Mutating a nanobody against an enoyl-CoA hydratase

Our target was an enoyl-CoA hydratase from Actinomycetes: MSVVVDRDGPVTIVSIDRAEARNAVDHVHAAALTEAFEEFDKDDEASVAVLHGRGGVFCAGADLKAVARGEVNIGAPGEGPAGMGPTRLLLSKPVIAAVDGYAVAGGLELAIWADLRVADPGAVFGVFCRRWGVPLIDGGTIRLPRLIGHSHALDMILTGRPVDAEEAHRMGLANRISAPGQALAEAVELARQLAGFPQVCMRQDRLSSYAQHDLPIGAAIGSEWQHGVVSLASDSVTGAGRFAAGAGRHGSFGGLEDA

The starting nanobody, numbered sequentially rather than by an antibody scheme, was: QVQLQESGGGLVQAGDSLRLSCAASGRTSSIYSMGWFRQAPGKEREFVAASAGSTYDADSVKGRFTISRNNAKNTVYLQMNSLKPEDTAVYYCVAAVVERDSDTGELTLTDYWGQGTQVTVSS

Modelled complex:
């Protein structure tokens, strides 16, 4: 019926709960997803989010019925909400998509908006909207080639063909393949592992990696340095202190729960 | 290995309504979407509407036709209101099925078509 937000310590789980519509996102669910991730990003007790669809399907795409009836509009970037919700946001903290079943059309765009994808062996990715002339306007033509290279991306974009979990993993679209039925559980475990690292450094390295796409190499190195200086003033020094005081003599990070 | 059975076609007058049904049988668990195309005499087959969790309508029928789907029965419906003579066509049900090609092992999105049902709208 809606978007459900659950907390598991430093992990926030954001679930699309509309299984009867294969978790298709209409304007109401798009707004709820956006709000959920904005609240996650502001929450000092939350480190990593997991995006999931309940009922065995990640997301089958946008539900454009209200837009088609003229009841709502999808605004241009900067002029209104994205059709799929959070796909115009760049958060300060990481998101992992846990993908069961279909992640197709706008659902593919949601999946690749996340930083990482953990796919069930039965997951299917695709630009299935190809067949109905509905465009990719939630970042698909930008993020997909950045993730899997332009040639693989154009094959998916132009043909609309389905891609299974094994192929998605080979091309770099899925970072992990879970045990059957375990995509959510394994994504949460990965999120928990990320939450155990020094957070400032991890978040700055992530932002640095995103920032470089549009920068010449010299400016990109400068941007990397600026992100790194934030980390050197914060978590890196704290981590080194714990390591020198003995937390690291066994190769353990067991005492690093402080942010 | 999906079979489609359309029903509900017929002869009606302009302004009337008609409801088409299409029931799928066979390996229905792999159906991604169900929908409708139509072909008027001497014209190419054109998209009408599809349901794949969300719905998609062609501009030519926007506001007049409504697609709905009963997943438990693997049946799709097309409610056609305010019918016009230009809606006269054979209406085909189509199911798009995610399946693995037995020869190549490739995953495909394959269309299965019904035999069609005639809709004739007289002026």
């Amino acid at each position: 019926m809606s978007v459900v937000v659950d907390r598991d310590g430093p992990v926030t789980i954001v679930s699309i709960d509309r299984a009867e519509a294969r978790n298709a996102v209409d304007h109401v669910h798009a707004a709820a997803l956006t709000e959920a991730f904005e609240e996650f990003d502001k929450d000092d007790e939350a480190s990593v989010a997991v995006l999931h669809g309940r009922g065995g399907v990640f997301c089958a795409g946008a539900d454009l019925k209200a837009v088609a009836r003229g009841e709502v509009n999808i605004g241009a970037p900067g002029e209104g909400p994205a059709g799929m919700g959070p796909t115009r946001l760049l958060l300060s903290k990481p998101v992992i998509a846990a993908v069961d079943g279909y992640a197709v059309a706008g659902g593919l765009e949601l999946a690749i908006w996340a930083d990482l994808r953990v796919a069930d062996p039965g997951a299917v990715f695709g630009v299935f909207c190809r067949r109905w002339g509905v465009p990719l306007i939630d970042g698909g033509t930008i993020r997909l080639p950045r993730l899997i290279g332009h040639s693989h991306a154009l094959d998916m974009i132009l043909t609309g063909r389905p891609v299974d979990a094994e192929e998605a993993h080979r091309m770099g679209l899925a970072n992990r393949i879970s045990a059957p039925g375990q995509a959510l559980a394994e994504a949460v475990e990965l999120a928990r592992q990320l939450a155990g690292f020094p957070q400032v450094c991890m978040r700055q390295d992530r932002l640095s990696s995103y920032a470089q796409h549009d920068l010449p190499i010299g400016a990109a190195i400068g941007s990397e340095w600026q992100h790194g200086v934030v980390s050197l003033a914060s978590d890196s020094v704290t981590g080194a202190g714990r390591f020198a005081a003995g937390a690291g003599r066994h190769g353990s990070f067991g005492g690093l729960e402080d942010a | 290995q999906v079979q489609l059975q359309e029903s509900g076609g017929g002869l009606v007058q302009a302004g009337d309504s008609l409801r088409l049904s299409c029931a799928a049988s066979g390996r229905t668990s792999s159906i991604y979407s169900m929908g409708w195309f139509r072909q008027a005499p001497g014209k190419e087959r054109e998209f009408v509407a599809a349901s794949a969790g969300s719905t998609y309508d062609a501009d030519s029928v926007k506001g007049r036709f409504t697609i709905s789907r009963n997943n438990a029965k693997n049946t799709v419906y097309l409610q056609m209101n305010s019918l016009k003579p230009e809606d006269t066509a054979v209406y085909y049900c189509v199911a798009a099925v995610v399946e693995r090609d037995s020869d190549t092992g490739e995953l495909t999105l394959t269309d299965y078509w019904g035999q069609g049902t005639q809709v004739t709208v007289s002026s």

The site centred on the target's helical residues F128, R131 and W132. Around them lay strand residues Y102, V104 and V124, and loops carrying R22, A60 to L64, P162 and D164. The binder's CDR1 reached R22 and the aromatic residues, while CDR2 met W132 and the region around A62. CDR3 lay over F128 and P162, with its R100 and D111 forming salt bridges to the target's D164 and R131.

All structures and binding outcomes here were computed, and none was measured. Each trial mutated the best design so far, which we will call the parent.

We began in CDR3. Following V98->N, the binder was predicted to bind much less tightly. The valine had rested against the target's Y102 and F128, and with asparagine no reliable complex emerged. A polar amide probably suited those rings poorly, since it would give up water without finding good hydrogen-bond partners.

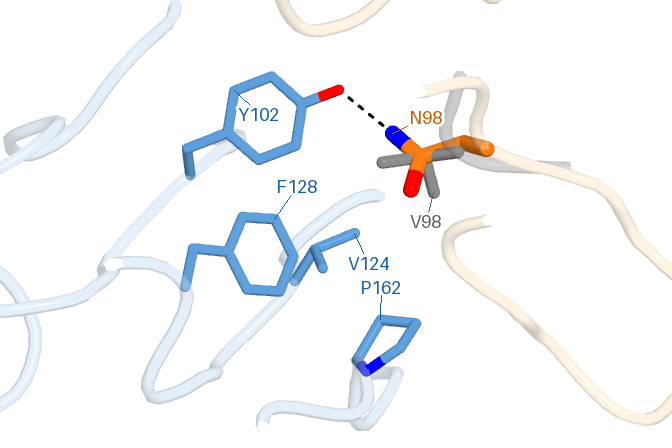
V98->N near the target's Y102, V124, F128 and P162, with the old side chain gray, the new one orange and target residues blue. In every panel, a dashed line is a polar contact in that particular model; the description keeps to bonds found in a majority of the models.

L107->G, also in CDR3, greatly weakened predicted binding. The leucine had covered the target's V124, P162 and D164, whereas the glycine variant could not be placed with confidence. Removing the side chain presumably left that patch bare, and may also have loosened the loop.

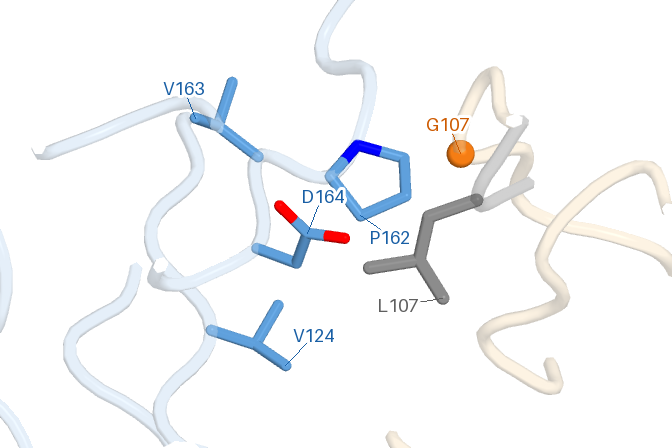
L107->G beside the target's V124, P162, V163 and D164.

In CDR2, S54->V made modelled binding essentially no different. The serine had hydrogen-bonded to the backbone of the target's A62, and valine instead leaned on its A24 and D63. Elsewhere, the binder's Y32 lost touch with V104 and its T55 with K65. The serine's bond appeared replaceable, but the exchange gained nothing, so we still had the starting design as parent.

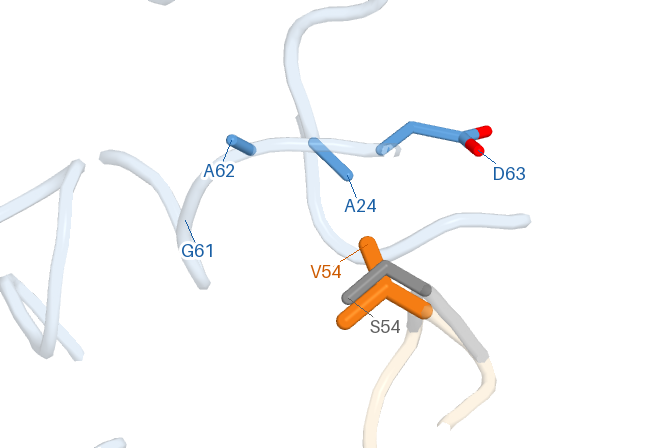
S54->V among the target's A24, G61, A62 and D63.

Following Y32->F in CDR1, the binder was expected to bind more tightly. Phenylalanine kept the backbone hydrogen bond to the target's R22 and the packing against Y102, V104 and F128, though not the contact with W132. The binder's S54 also shifted its hydrogen bond from the backbone of A62 to that of A60, and met G61. The ring apparently fitted this largely nonpolar spot better without a hydroxyl to bury. This design became the parent.

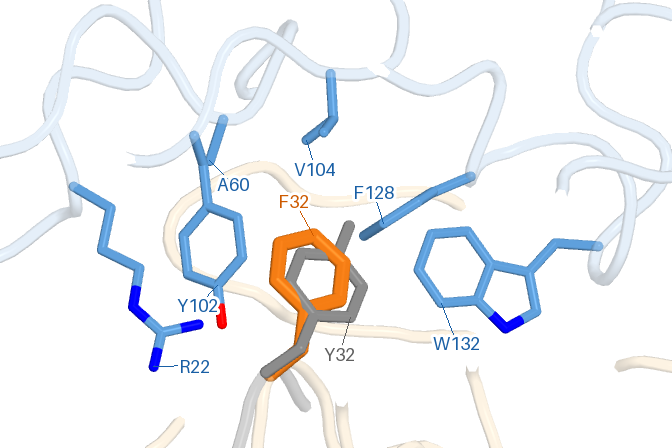
Y32->F with the target's R22, A60, Y102, V104, F128 and W132.

At the same position, F32->T sharply weakened computed binding. Phenylalanine had bridged the target's Y102, V104 and F128, but threonine yielded no trustworthy arrangement of the two proteins. Either aromatic residue could span that patch, and a short, partly polar side chain probably could not.

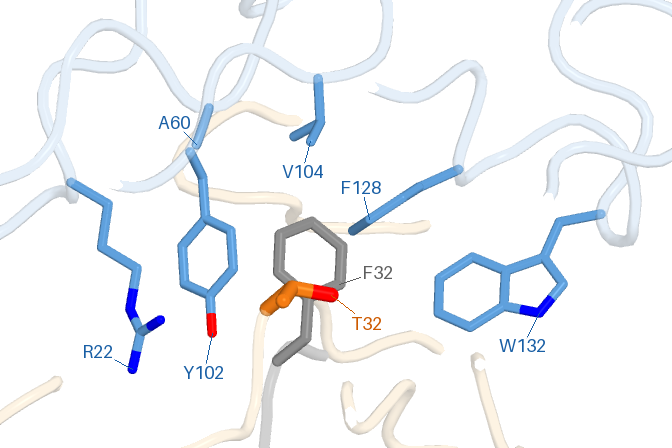
F32->T with the target's R22, A60, Y102, V104, F128 and W132.

Back in CDR3, L107->R made predicted binding much weaker. Like leucine, arginine lay against the target's V124, P162 and D164, and it even added a salt bridge to D164. So the contacts alone did not explain the loss. Perhaps placing a charge over a mostly hydrophobic patch cost more than the bridge returned, especially as the binder's R100 already paired with D164 in the parent.

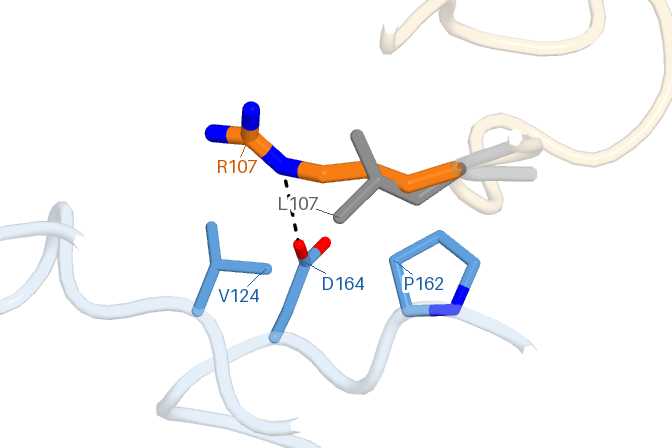
L107->R against the target's V124, P162 and D164.

Following S33->V in CDR1, the binder was predicted to hold the target far less tightly. The serine had sat against the target's W132, and the valine variant found no dependable binding position. Valine is more hydrophobic, but its branched side chain may have been too wide for the space beside the tryptophan.

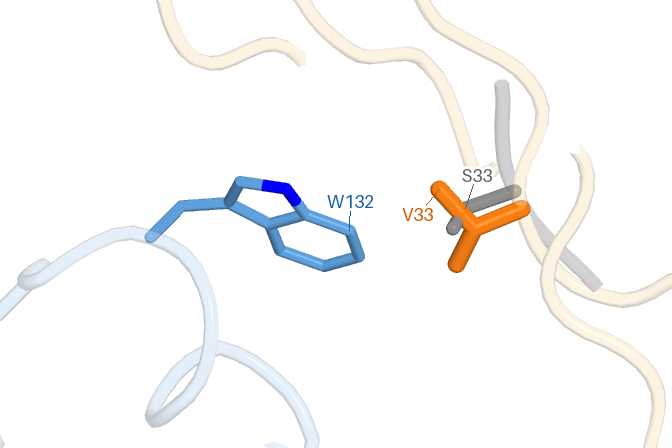
S33->V next to the target's W132.

L109->I, in CDR3, weakened modelled binding. Both isomers packed against the target's F128, R131 and P162, and the binder's V98 even gained a contact with P162. The contacts thus gave no clear cause. Isoleucine branches nearer the backbone than leucine, which may have worsened the fit or strained the loop.

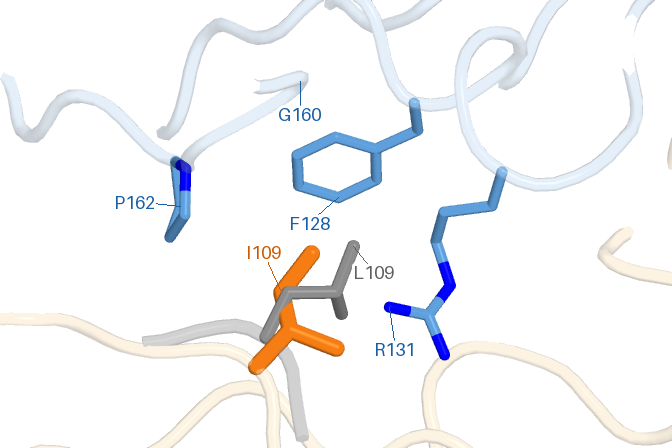
L109->I with the target's F128, R131, G160 and P162.

In CDR2, S54->G made predicted binding stronger. The serine had hydrogen-bonded to the backbone of the target's A60 and touched G61, while glycine only grazed A21, A24, A62 and D63. The gains appeared among its neighbours. The binder's A52 reached W132, the backbone of its T55 hydrogen-bonded to D63, and its Y56 bonded to the backbone of A62. Glycine's small size and flexibility probably let CDR2 settle in a way that neither serine nor valine allowed. We carried it forward alongside F32 in the new parent.

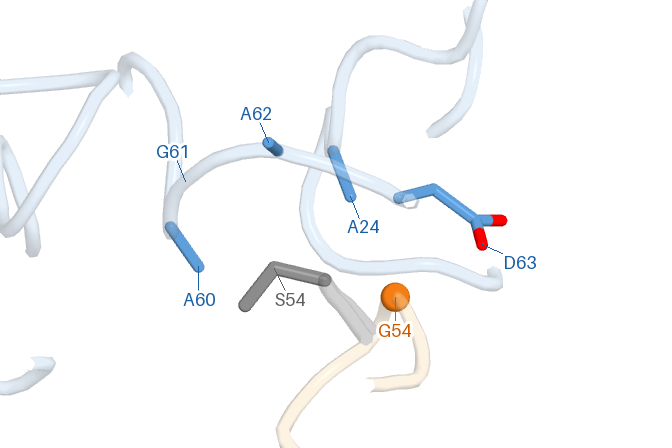
S54->G among the target's A24, A60, G61, A62 and D63.

Following L109->V, the binder was expected to bind far less tightly. Valine still touched the target's F128, R131 and P162, but lacked the backbone hydrogen bond to R131 that leucine made in this parent. The binder's F37 also lost W132, its T55 the bond to D63, and its Y56 the packing on A62. As with isoleucine, branching near the backbone seemed unwelcome, and valine's shorter reach may have compounded the problem.

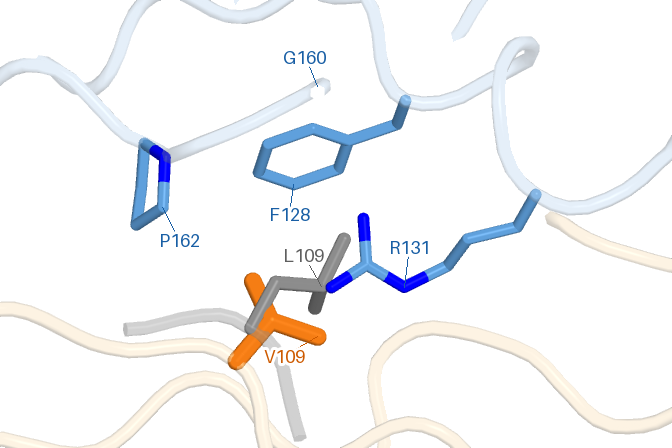
L109->V with the target's F128, R131, G160 and P162.

V98->I left computed binding about unchanged. Isoleucine kept the valine's contacts with the target's Y102 and F128 and extended to P162, while the binder's D57 lost its contact with A68. Set beside the asparagine result, this suggested that the position needed a nonpolar side chain but gained little from an extra carbon. We kept the valine.

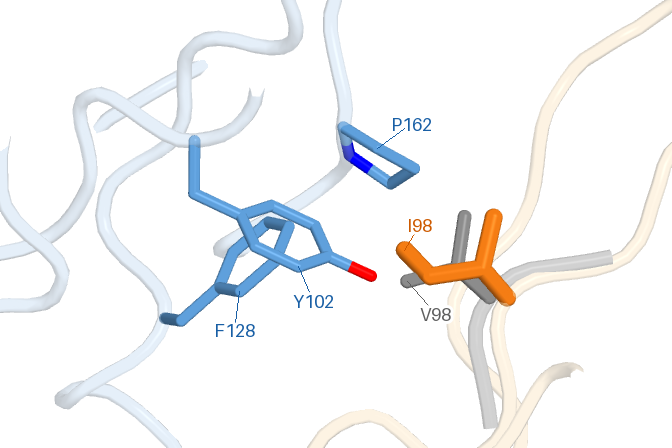
V98->I against the target's Y102, F128 and P162.

L107->F made predicted binding far weaker. Where leucine had fitted over the target's V124, P162 and D164, phenylalanine gave no convincing complex. Hydrophobicity alone was apparently not enough here, and a broad, rigid ring may have been the wrong shape.

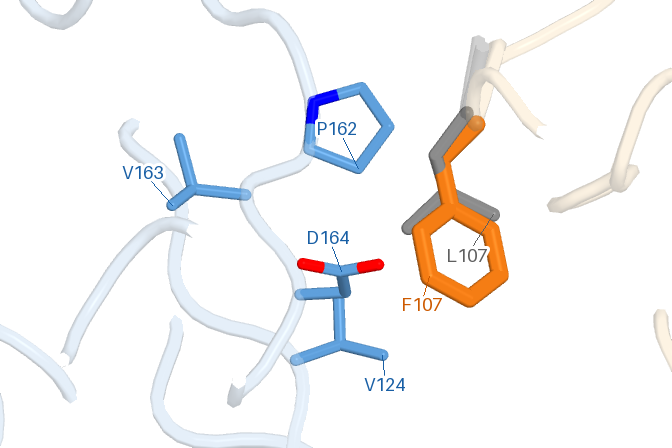
L107->F beside the target's V124, P162, V163 and D164.

Following I31->Y in CDR1, the binder was modelled as binding much less tightly. Both residues engaged the target only through a backbone hydrogen bond to R22, so nothing local explained the drop. Farther away, the binder's A52, Y56 and A96 lost their packing on W132, A62 and R131, respectively. The larger side chain may have reshaped CDR1 or tilted the nanobody.

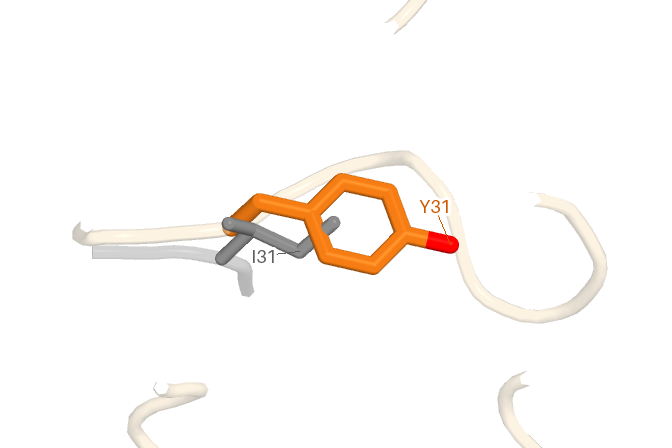
I31->Y, with no target residue near enough to be drawn.

L107->T greatly weakened predicted binding. Of the leucine's three target partners, threonine kept only P162, losing V124 and D164. In CDR2, the binder's T55 lost its bond to D63 and its Y56 the packing on A62. Threonine was probably too short and polar. Together with glycine, arginine and phenylalanine, it pointed to a patch that selected for both size and chemistry.

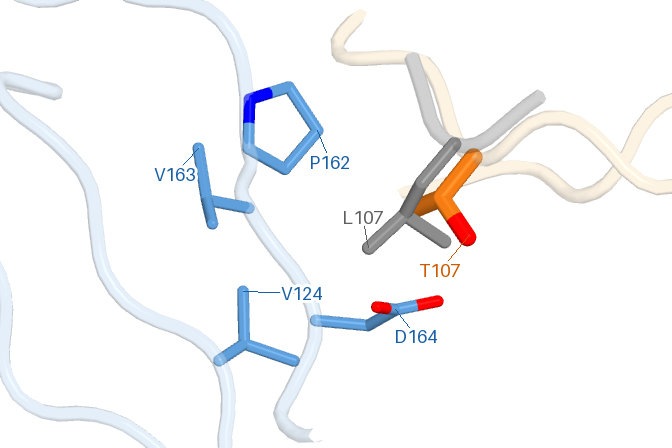
L107->T beside the target's V124, P162, V163 and D164.

In CDR2, A52->P made expected binding much weaker. The alanine had touched the target's W132, but proline made no stable contact. The binder's S33 also lost W132, and its T55 and Y56 lost their hydrogen bonds to D63 and A62. New contacts from the binder's F32 to A60, V94 to W132 and D111 to R131 did not compensate. Proline restricts the backbone, and likely pulled CDR2 out of the shape it had adopted with G54.

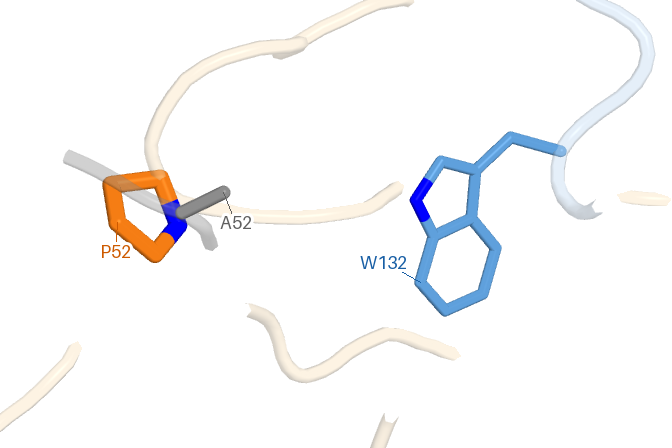
A52->P next to the target's W132.

The best design overall carried Y32->F and S54->G. It had a confidently modelled interface and was predicted to bind far more strongly than the starting nanobody: QVQLQESGGGLVQAGDSLRLSCAASGRTSSIFSMGWFRQAPGKEREFVAASAGGTYDADSVKGRFTISRNNAKNTVYLQMNSLKPEDTAVYYCVAAVVERDSDTGELTLTDYWGQGTQVTVSS

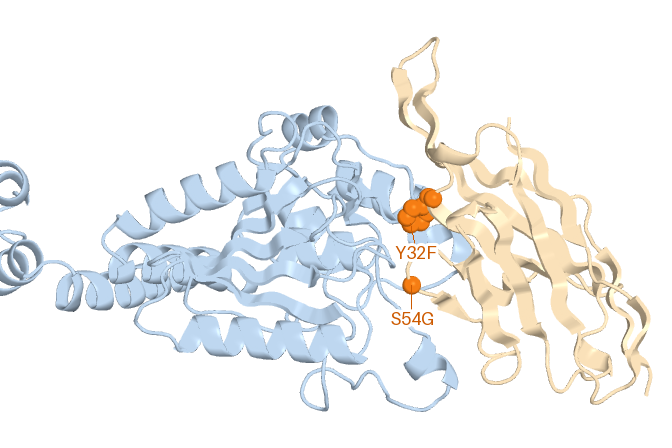
The final complex, with the target pale blue, the binder pale orange and the mutated positions shown as orange spheres.

So what did this target want? The predictions favored a nonpolar core on the binder, closely matched in shape. That meant phenylalanine at 32 against the target's Y102, V104 and F128, with valine or isoleucine at 98 beside it. It also meant leucine at 107, over V124 and P162, and at 109, against F128, R131 and P162. Every replacement tried for either leucine lowered predicted binding.

Next to the target's W132, the predictions favored the small S33 and A52, with the binder's F37, F47, A50 and Y56 completing the enclosure. Glycine at 54 was preferred, apparently because it helped T55 and Y56 hydrogen-bond to the target's A62 to L64 loop. The salt bridges from the binder's R100 and D111 were present in the best design, although no trial tested them.

The predictions argued against short polar residues at 32, 98 and 107, a charge or an aromatic ring at 107, and branching near the backbone at 33 or 109. They also disfavored tyrosine in place of isoleucine at 31, and proline at 52. Additional contacts did not by themselves improve predicted binding, and both gains came from removing atoms where that seemed to allow a better fit.